Q: The target is a KOW domain-containing protein from bacteria, possibly just one domain of it: MSFTSAADMIYAFRFLKLLTTSWDDTDAYKLGVIDGNGKVLKKPTTREEKNSYTIFIKLVFNIKRLLEKVPGGKTRLASYAAALFLIKEHTGMSEKRLAEMLEKFGYTMDDTNLQESWIINEEQLLPGRYKLIKDVASLETGEVIGRRGTYVSVIENCMPTDTIFNAHIYKVKHVNTHQMLYVSVGDIVR

The starting design is a 66-residue minibinder: RREELRRLARRIRRYMREIRRIVRKLESSDDDDDDDRSLLKLLLKLVERIRQLMEKVFKILAEEEQ

Computed backbone of the complex, before any changes:
Amino acid sequence: MSFTSAADMIYAFRFLKLLTTSWDDTDAYKLGVIDGNGKVLKKPTTREEKNSYTIFIKLVFNIKRLLEKVPGGKTRLASYAAALFLIKEHTGMSEKRLAEMLEKFGYTMDDTNLQESWIINEEQLLPGRYKLIKDVASLETGEVIGRRGTYVSVIENCMPTDTIFNAHIYKVKHVNTHQMLYVSVGDIVR
Amino acid sequence: RREELRRLARRIRRYMREIRRIVRKLESSDDDDDDDRSLLKLLLKLVERIRQLMEKVFKILAEEEQ
């Protein structure tokens, strides 16, 4: 389904744009939520303040703060900003054009819906066999019941059984032991 | 071209999810150690990968608007 593809591209564009935007050019700065170095000054309370510091924006700003601590990180971010500007000028592509493609596929341009769709839209884990990329322990005993490199099987209509720290948790079956495991999408690869 | 855009979007989603996991690991650590430095370098590489993928997306979409 190409709808998901359009949303992923909009999220990636917004991610790069926010990451490469100077702190003092952000809505959060203009509304007094952060200072000119990205330090949080106050908890957002008004609708406008909350819209300037959503879950997605907070994540991107956390990444920006972390990258600016790396030696040469600010220079690398400035380089990314310049590269994004040149790509935009060379291709004529903008967020507006990306949004137009999403609209053709039936998506709305409500920013809240786009942010929610990245967190929520892929709730169903596709059926098939997945390889564990981490050891997975039993929630009940703490013992490792699925070793990295082994496989789990996902049945049809596998929906999340829980949500922990904004990550969906799925109940899956180990191929060799037939034990049920609880995993997030970051514990597996197809 | 739609299939290529779909493949690019899947890669972008995977990199974005990995970035979120790295950030959560860094936020849960209160020590400044070599593991944190390695995670920050990986984070920078993942950002560069996303930028490269978006460059490909922009080129494909620009060609489609002709």
């Amino acid at each position: 389904m190409s709808f998901t593809s359009a949303a992923d591209m909009i999220y990636a564009f917004r991610f790069l744009k926010l990451l490469t935007t100077s702190w003092d050019d952000t809505d959060a700065y203009k509304l007094g939520v952060i200072d000119g170095n990205g330090k949080v000054l106050k908890k957002p309370t008004t609708r406008e303040e909350k819209n300037s510091y959503t879950i997605f924006i907070k994540l991107v700003f956390n990444i920006k703060r972390l990258l600016e601590k790396v030696p040469g990180g600010k220079t690398r971010l400035a380089s990314y900003a310049a590269a994004l500007f040149l790509i935009k000028e060379h291709t004529g592509m903008s967020e507006k054009r990306l949004a137009e493609m999403l609209e053709k596929f039936g998506y709305t341009m409500d920013d809240t819906n786009l942010q929610e769709s990245w967190i929520i839209n892929e709730e169903q884990l596709l059926p098939g066999r997945y390889k564990l990329i981490k050891d997975v322990a039993s929630l009940e005993t703490g013992e490792v019941i699925g070793r990295r490199g082994t496989y789990v099987s996902v049945i049809e209509n596998c929906m999340p059984t829980d949500t922990i720290f904004n990550a969906h948790i799925y109940k899956v079956k180990h191929v060799n032991t037939h034990q049920m495991l609880y995993v997030s999408v970051g514990d597996i690869v197809r | 071209r739609r299939e290529e855009l779909r493949r690019l979007a899947r890669r972008i989603r995977r990199y974005m999810r990995e970035i979120r996991r790295i950030v959560r690991k860094l936020e849960s650590s209160d020590d400044d150690d070599d593991d944190d430095r390695s995670l920050l370098k990986l984070l920078l590489k993942l950002v560069e990968r996303i930028r490269q993928l978006m460059e490909k997306v922009f080129k494909i979409l620009a060609e489609e608007e002709q």

How does it sit on the target?

A: All structures and outcomes here are computed, not measured, so real binding may differ. The binder lays two helices across a largely helical, hydrophobic surface. From its first helix, I12, M16, I19 and V23 cover target A12, F15, I63 and L66. Its second helix runs from L40, beside target V70, past target Y80 and I87, to E65, which forms a salt bridge with target R97.

Q: Does the binder mutation M54→K help or harm binding?

A: It harms predicted binding. Binder M54, on the second helix, rests against target A12, F13 and L16, and with lysine there the binder has no reliable placement. The likely cost is putting a charge among nonpolar side chains that cannot compensate for it. M54 stays.

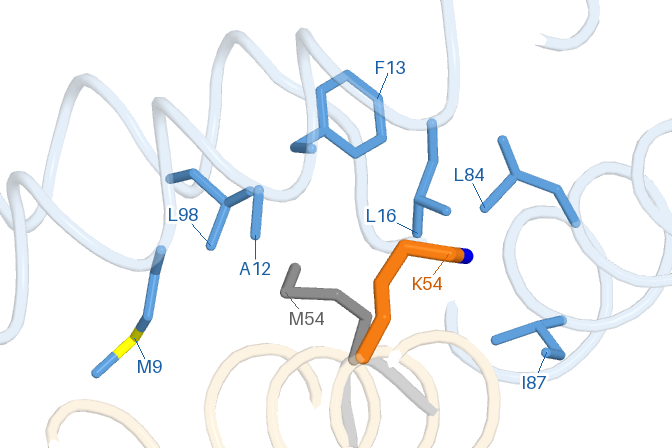
M54→K laid onto the earlier design's pose, with the old side chain gray, the new one orange and target residues, including A12, F13 and L16, blue. Throughout, dashed lines are the polar contacts of just the one model drawn; the text follows the consensus of the predictions, so the two can differ.

Q: Does R51→M leave binding better or worse than in the best design so far?

A: Far better, by prediction. Binder R51 lies against target Y80 and A83. Methionine keeps Y80 and reaches target L16 and L84, although binder I50 loses touch with target F15. A flexible, uncharged chain probably suits this oily recess better than arginine, whose tip needs water or polar partners. M51 is carried forward.

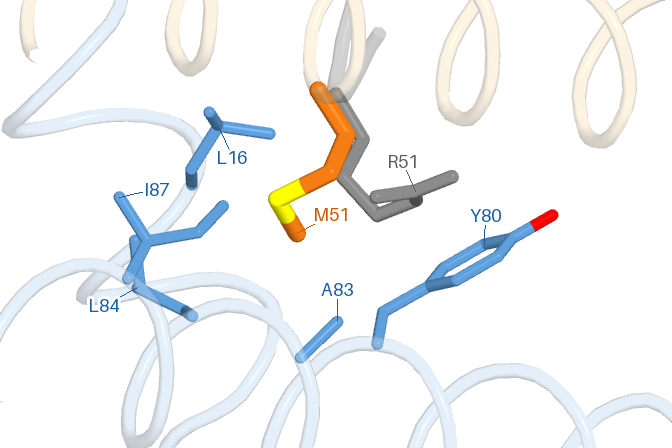
R51→M among target L16, Y80, A83 and L84.

Q: True or false: a candidate with R37→Y, L43→H and E65→Y outperforms the best design so far.

A: False, it is expected to underperform badly. Binder R37 only grazes target P71, but L43 meets target L67, and E65 pairs with target R97 and K104. The candidate has no dependable pose. A polar histidine at a hydrophobic contact may contribute, but the three effects cannot be separated. None is kept.

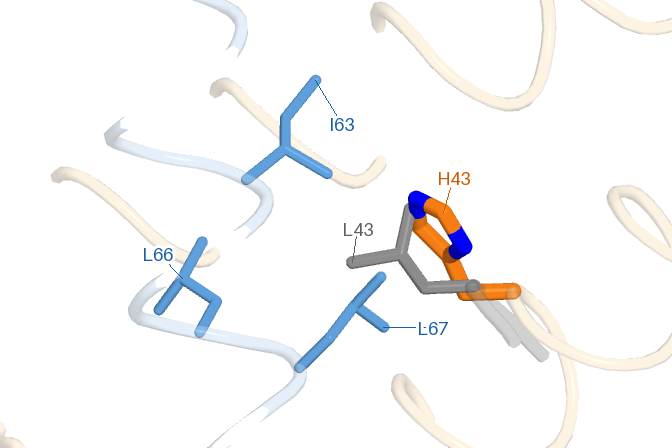
L43→H laid onto the earlier pose, beside target I63, L66 and L67.

Q: Is a candidate with E48→D, I50→H and L61→N worse at binding?

A: Yes, it is predicted to be much worse. Binder E48 leans on target Y80, I50 on target L16, and L61 on target M101 and F105. Afterward no convincing arrangement emerges. Making two hydrophobic contacts polar plausibly undermines the second helix's grip, though no single mutation can be blamed. All are dropped.

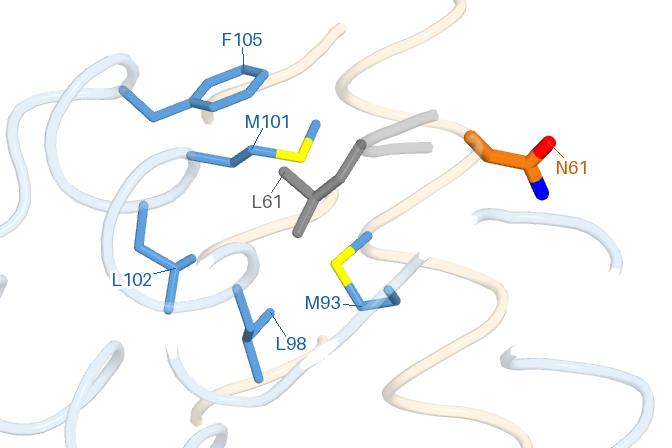
L61→N laid onto the earlier pose, near target M101, L102 and F105.

Q: Where does L44→M stand relative to the best design so far?

A: Far behind in modelled binding. Binder L44 sits against target L67, V70 and R76, with a backbone hydrogen bond to target Y80. With methionine the binder's placement becomes uncertain. Both residues are hydrophobic and similar in size, so shape may matter, but the contacts do not explain so large a drop.

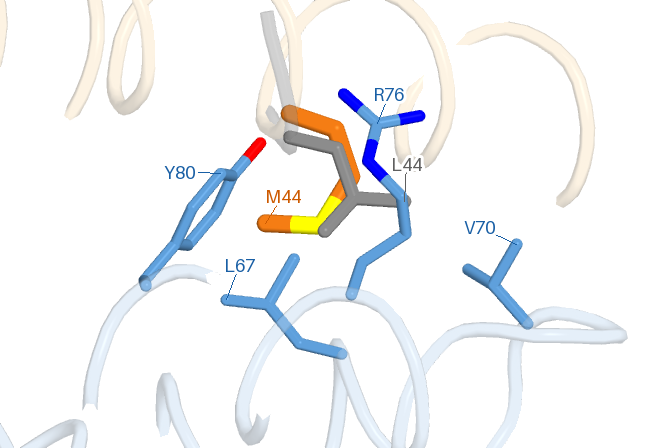
L44→M laid onto the earlier pose, among target L67, V70, R76 and Y80.

Q: If the binder carries R20→E, does binding get stronger?

A: No, it is predicted to weaken. Binder R20, on the first helix, lies against target E122, whereas glutamate meets target I164 and F165. Binder M16 also loses target W118, M54 loses target M9, and R24 loses its salt bridge to target E123. Arginine may simply fit this acidic neighborhood better, and it stays.

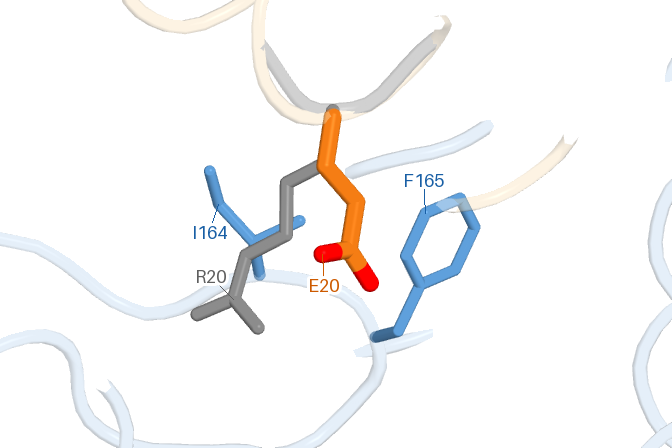
R20→E near target I164 and F165, with the old binder laid onto the new pose.

Q: Tell me plainly whether F58→Y helps or harms.

A: It harms computed binding severely. Binder F58 nestles among target F13, I87, T91, M93 and L98. Tyrosine keeps those neighbors except L98, while binder L5 and M54 lose target M9 and L44 loses target V70. The only addition is a hydroxyl, which suggests that this pocket has little room for a polar tip.

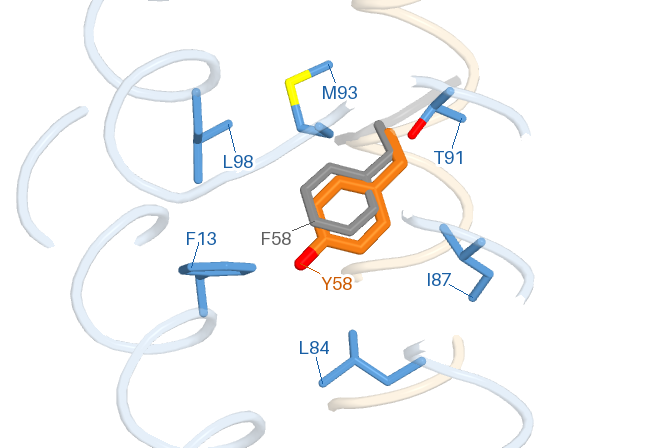
F58→Y among target F13, I87, T91, M93 and L98.

Q: Is binding better or worse with L43→E?

A: Much worse, in the prediction. Glutamate still touches target L67, as leucine does. Binder L61 gains target L102, but M16 loses target W118 and R24 its bridge to target E123. Keeping a contact does not make it favorable: a carboxylate against leucine probably gives up water for little return.

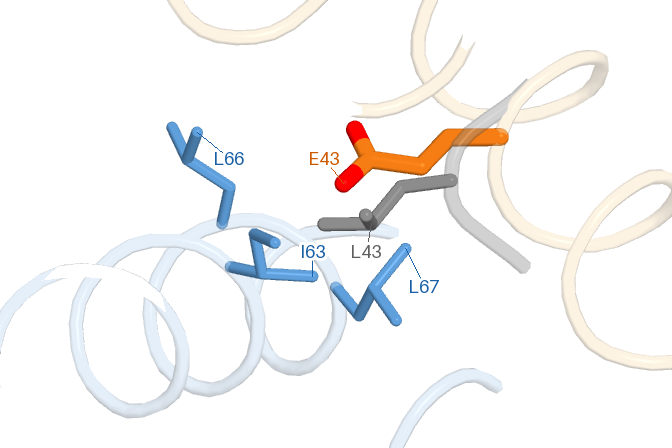
L43→E beside target I63, L66 and L67.

Q: True or false: R37→D, F58→H and L61→Y together beat the best design so far.

A: False, they are predicted to fall far short, with no trustworthy pose. Binder R37 is peripheral, but F58 fills the pocket around target I87 and L98, and L61 covers target M101 and F105. Histidine is more polar than phenylalanine and tyrosine bulkier than leucine, so either could disturb this patch. Their shares are unknown, and the candidate is set aside.

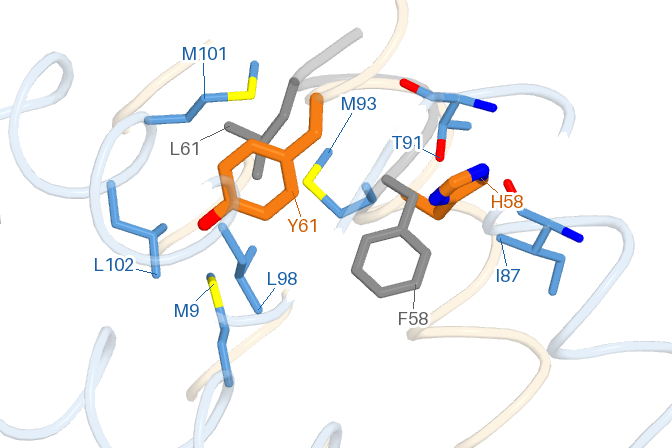
F58→H and L61→Y laid onto the earlier pose, near target I87, M93, L98 and M101.

Q: Is the E65→I candidate worse at binding?

A: Yes, it is modelled as worse. Binder E65 forms salt bridges with target R97 and K104 and touches M101. Isoleucine touches target R97 and M101 without pairing charges. Farther away, binder R24, L44 and M54 lose target E123, V70 and M9, respectively. The branched side chain may disturb how the helix sits, though the contacts do not settle the cause.

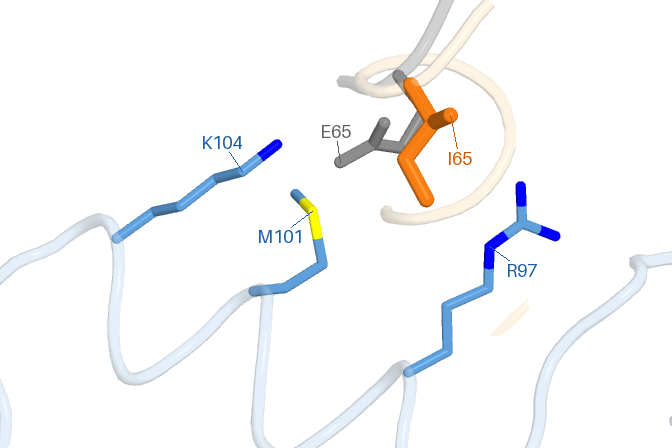
E65→I beside target R97, M101 and K104.

Q: Where does a candidate with R2→I, L5→G and R37→H stand?

A: Behind the best design so far in predicted binding. Binder I2 keeps arginine's contact with target F105, trading a hydrogen bond to that residue's backbone for a backbone hydrogen bond with target Y107. Binder L5 covers target M9 and F105, whereas glycine hardly reaches M9, and H37 finds no steady partner. Glycine removes packing and tends to loosen helices, a plausible cause that this combination cannot isolate.

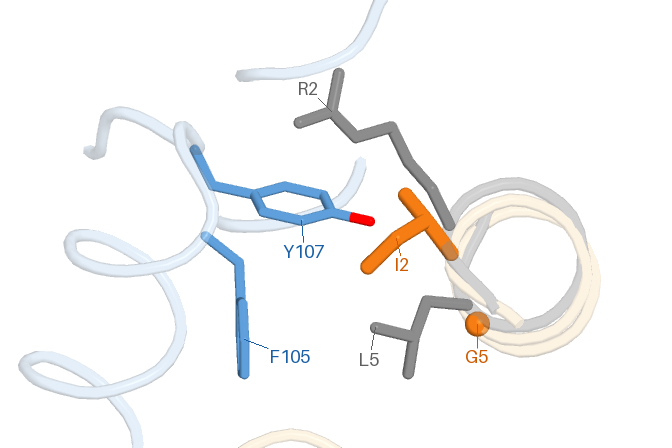
R2→I and L5→G near target F105 and Y107, with the old binder laid onto the new pose.

Q: Would E65→G make binding stronger?

A: No, predicted binding stays about the same. Glycine gives up the salt bridges to target R97 and K104 and only brushes M101. Binder L61 gains target L102, while L5, V23 and R24 lose contacts. The bridges therefore seem dispensable, and their loss alone is unlikely to explain the isoleucine result. With no gain, E65 stays.

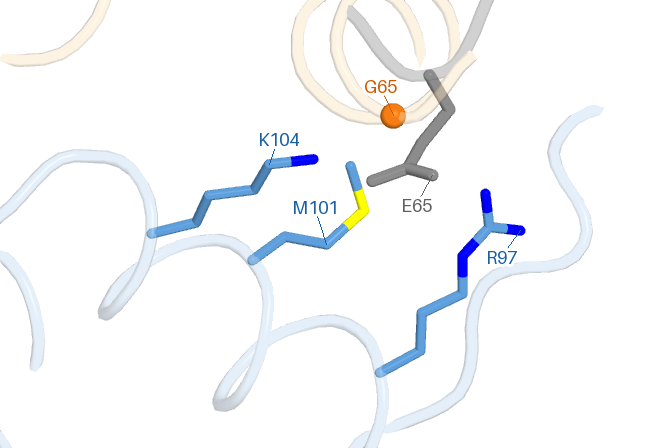
E65→G beside target R97, M101 and K104.

Q: Does A9→I help or harm?

A: It helps, according to the prediction. Binder A9, on the first helix, touches target S5 and M9, while isoleucine spans target T4, M9 and Y107. Binder I12, M16 and I19 gain target M9, L114 and W118, respectively, although L5, R13 and V23 give up contacts. The larger hydrophobic side chain probably fills space that alanine leaves open. I9 joins M51 in the best design so far.

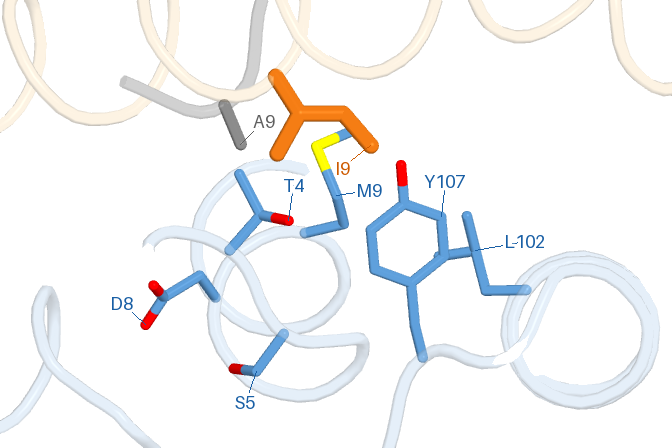
A9→I among target T4, S5, M9 and Y107.

Q: Does M54→F leave binding better or worse than in that design?

A: Worse, as modelled. Phenylalanine meets the same target residues as methionine, M9, A12, F13 and L16, but the binder shifts. Its I9 loses target T4, and its M16 loses target L114 and a backbone hydrogen bond to W118. Taken with the lysine result, this suggests a site that needs both nonpolar character and a pliable shape.

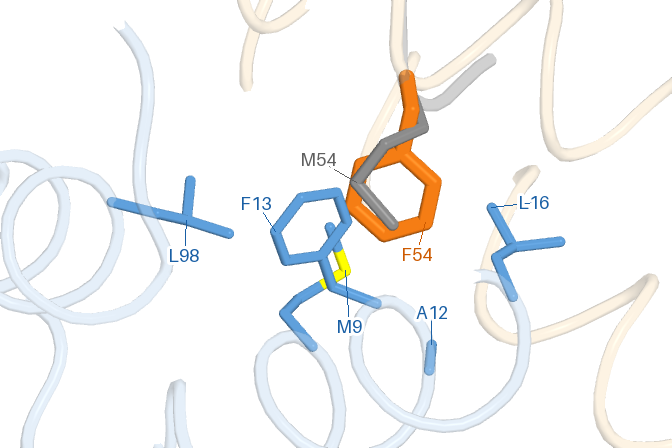
M54→F among target M9, A12, F13 and L16.

Q: True or false: R20→L outperforms the best design so far.

A: False, it is expected to underperform. In this design binder R20 lies along target W118 and hydrogen bonds to its backbone. Leucine cannot make that bond and meets target L59 instead, while binder M16 and I19 lose their links to W118. Like glutamate, it seems less able than arginine to hold this stretch of the target close.

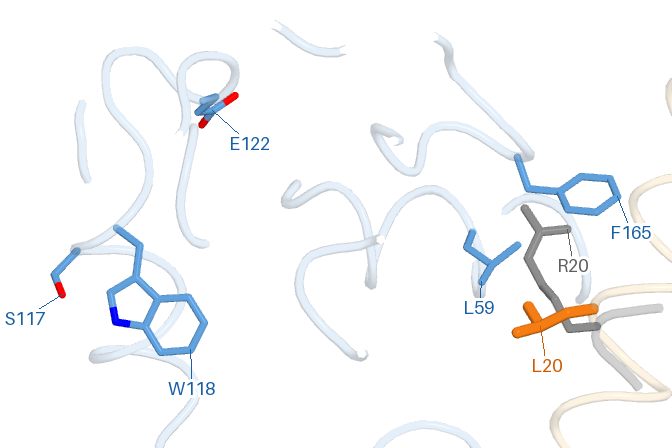
R20→L near target L59, S117, W118 and E122.

Q: Is the M16→F candidate worse at binding?

A: Yes, far worse by prediction. Binder M16 contacts target A12, F15, L114 and W118. Phenylalanine loses L114 and the backbone hydrogen bond to W118, and neighboring binder I19 parts from target F15 and W118. The rigid ring may crowd a space that methionine can bend into. M16 stays.

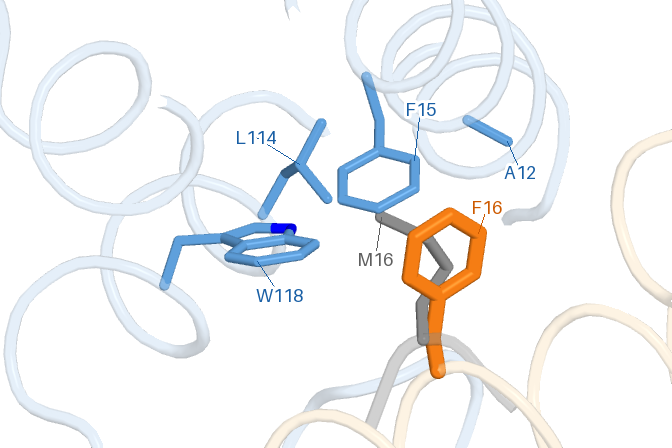
M16→F among target A12, F15, L114 and W118.

Q: Where do E27→D, L44→F and E64→A together stand against the best design so far?

A: Ahead in predicted binding. Binder L44 touches target L67 and has a backbone hydrogen bond to Y80, whereas F44 spreads across target L67, V70, G73, R76, L77 and Y80. Binder E27 sits near the like charge of target E122, while D27 has no steady contact, and A64 touches target F105 as E64 does. Binder E48 gains a hydrogen bond to target Y80, though M16 and I19 lose their links to target W118. Fuller packing and less repulsion could both contribute, but neither is isolated. All three mutations are kept.

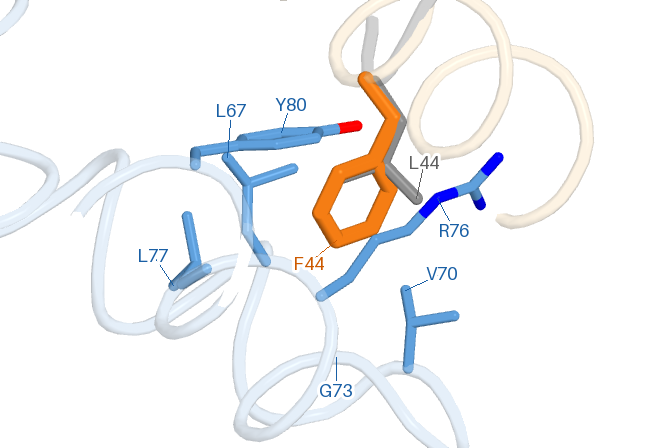
L44→F among target L67, V70, G73, R76, L77 and Y80.

Q: Which design is best overall?

A: The one carrying A9→I, E27→D, L44→F, R51→M and E64→A, which has a confidently modelled interface and is predicted to bind far better than the start: RREELRRLIRRIRRYMREIRRIVRKLDSSDDDDDDDRSLLKLLFKLVERIMQLMEKVFKILAEAEQ

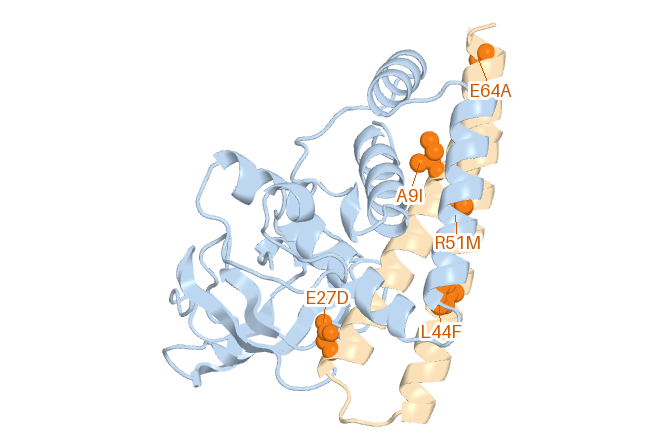
The whole final complex, with the target pale blue, the binder pale orange and the side chains that differ from the start as orange spheres.

Q: What does this target want from a binder?

A: The predictions favor a continuous hydrophobic face across both helices, sized to each site. The clearest gains are binder M51, against target L16, Y80 and L84, and binder I9, against target M9 and Y107. Binder F44 fits broadly between target L67 and Y80, though its support comes from a combined change, and methionine there fares badly.

They also favor flexible methionine over phenylalanine at binder positions 16 and 54, leucine at 43, phenylalanine over tyrosine at 58, and arginine at 20. The salt bridges from binder position 65 appear optional, although isoleucine is disfavored there. Above all, the predictions favor keeping charges and polar tips out of the hydrophobic contacts, and avoiding rigid bulk where methionine already fits.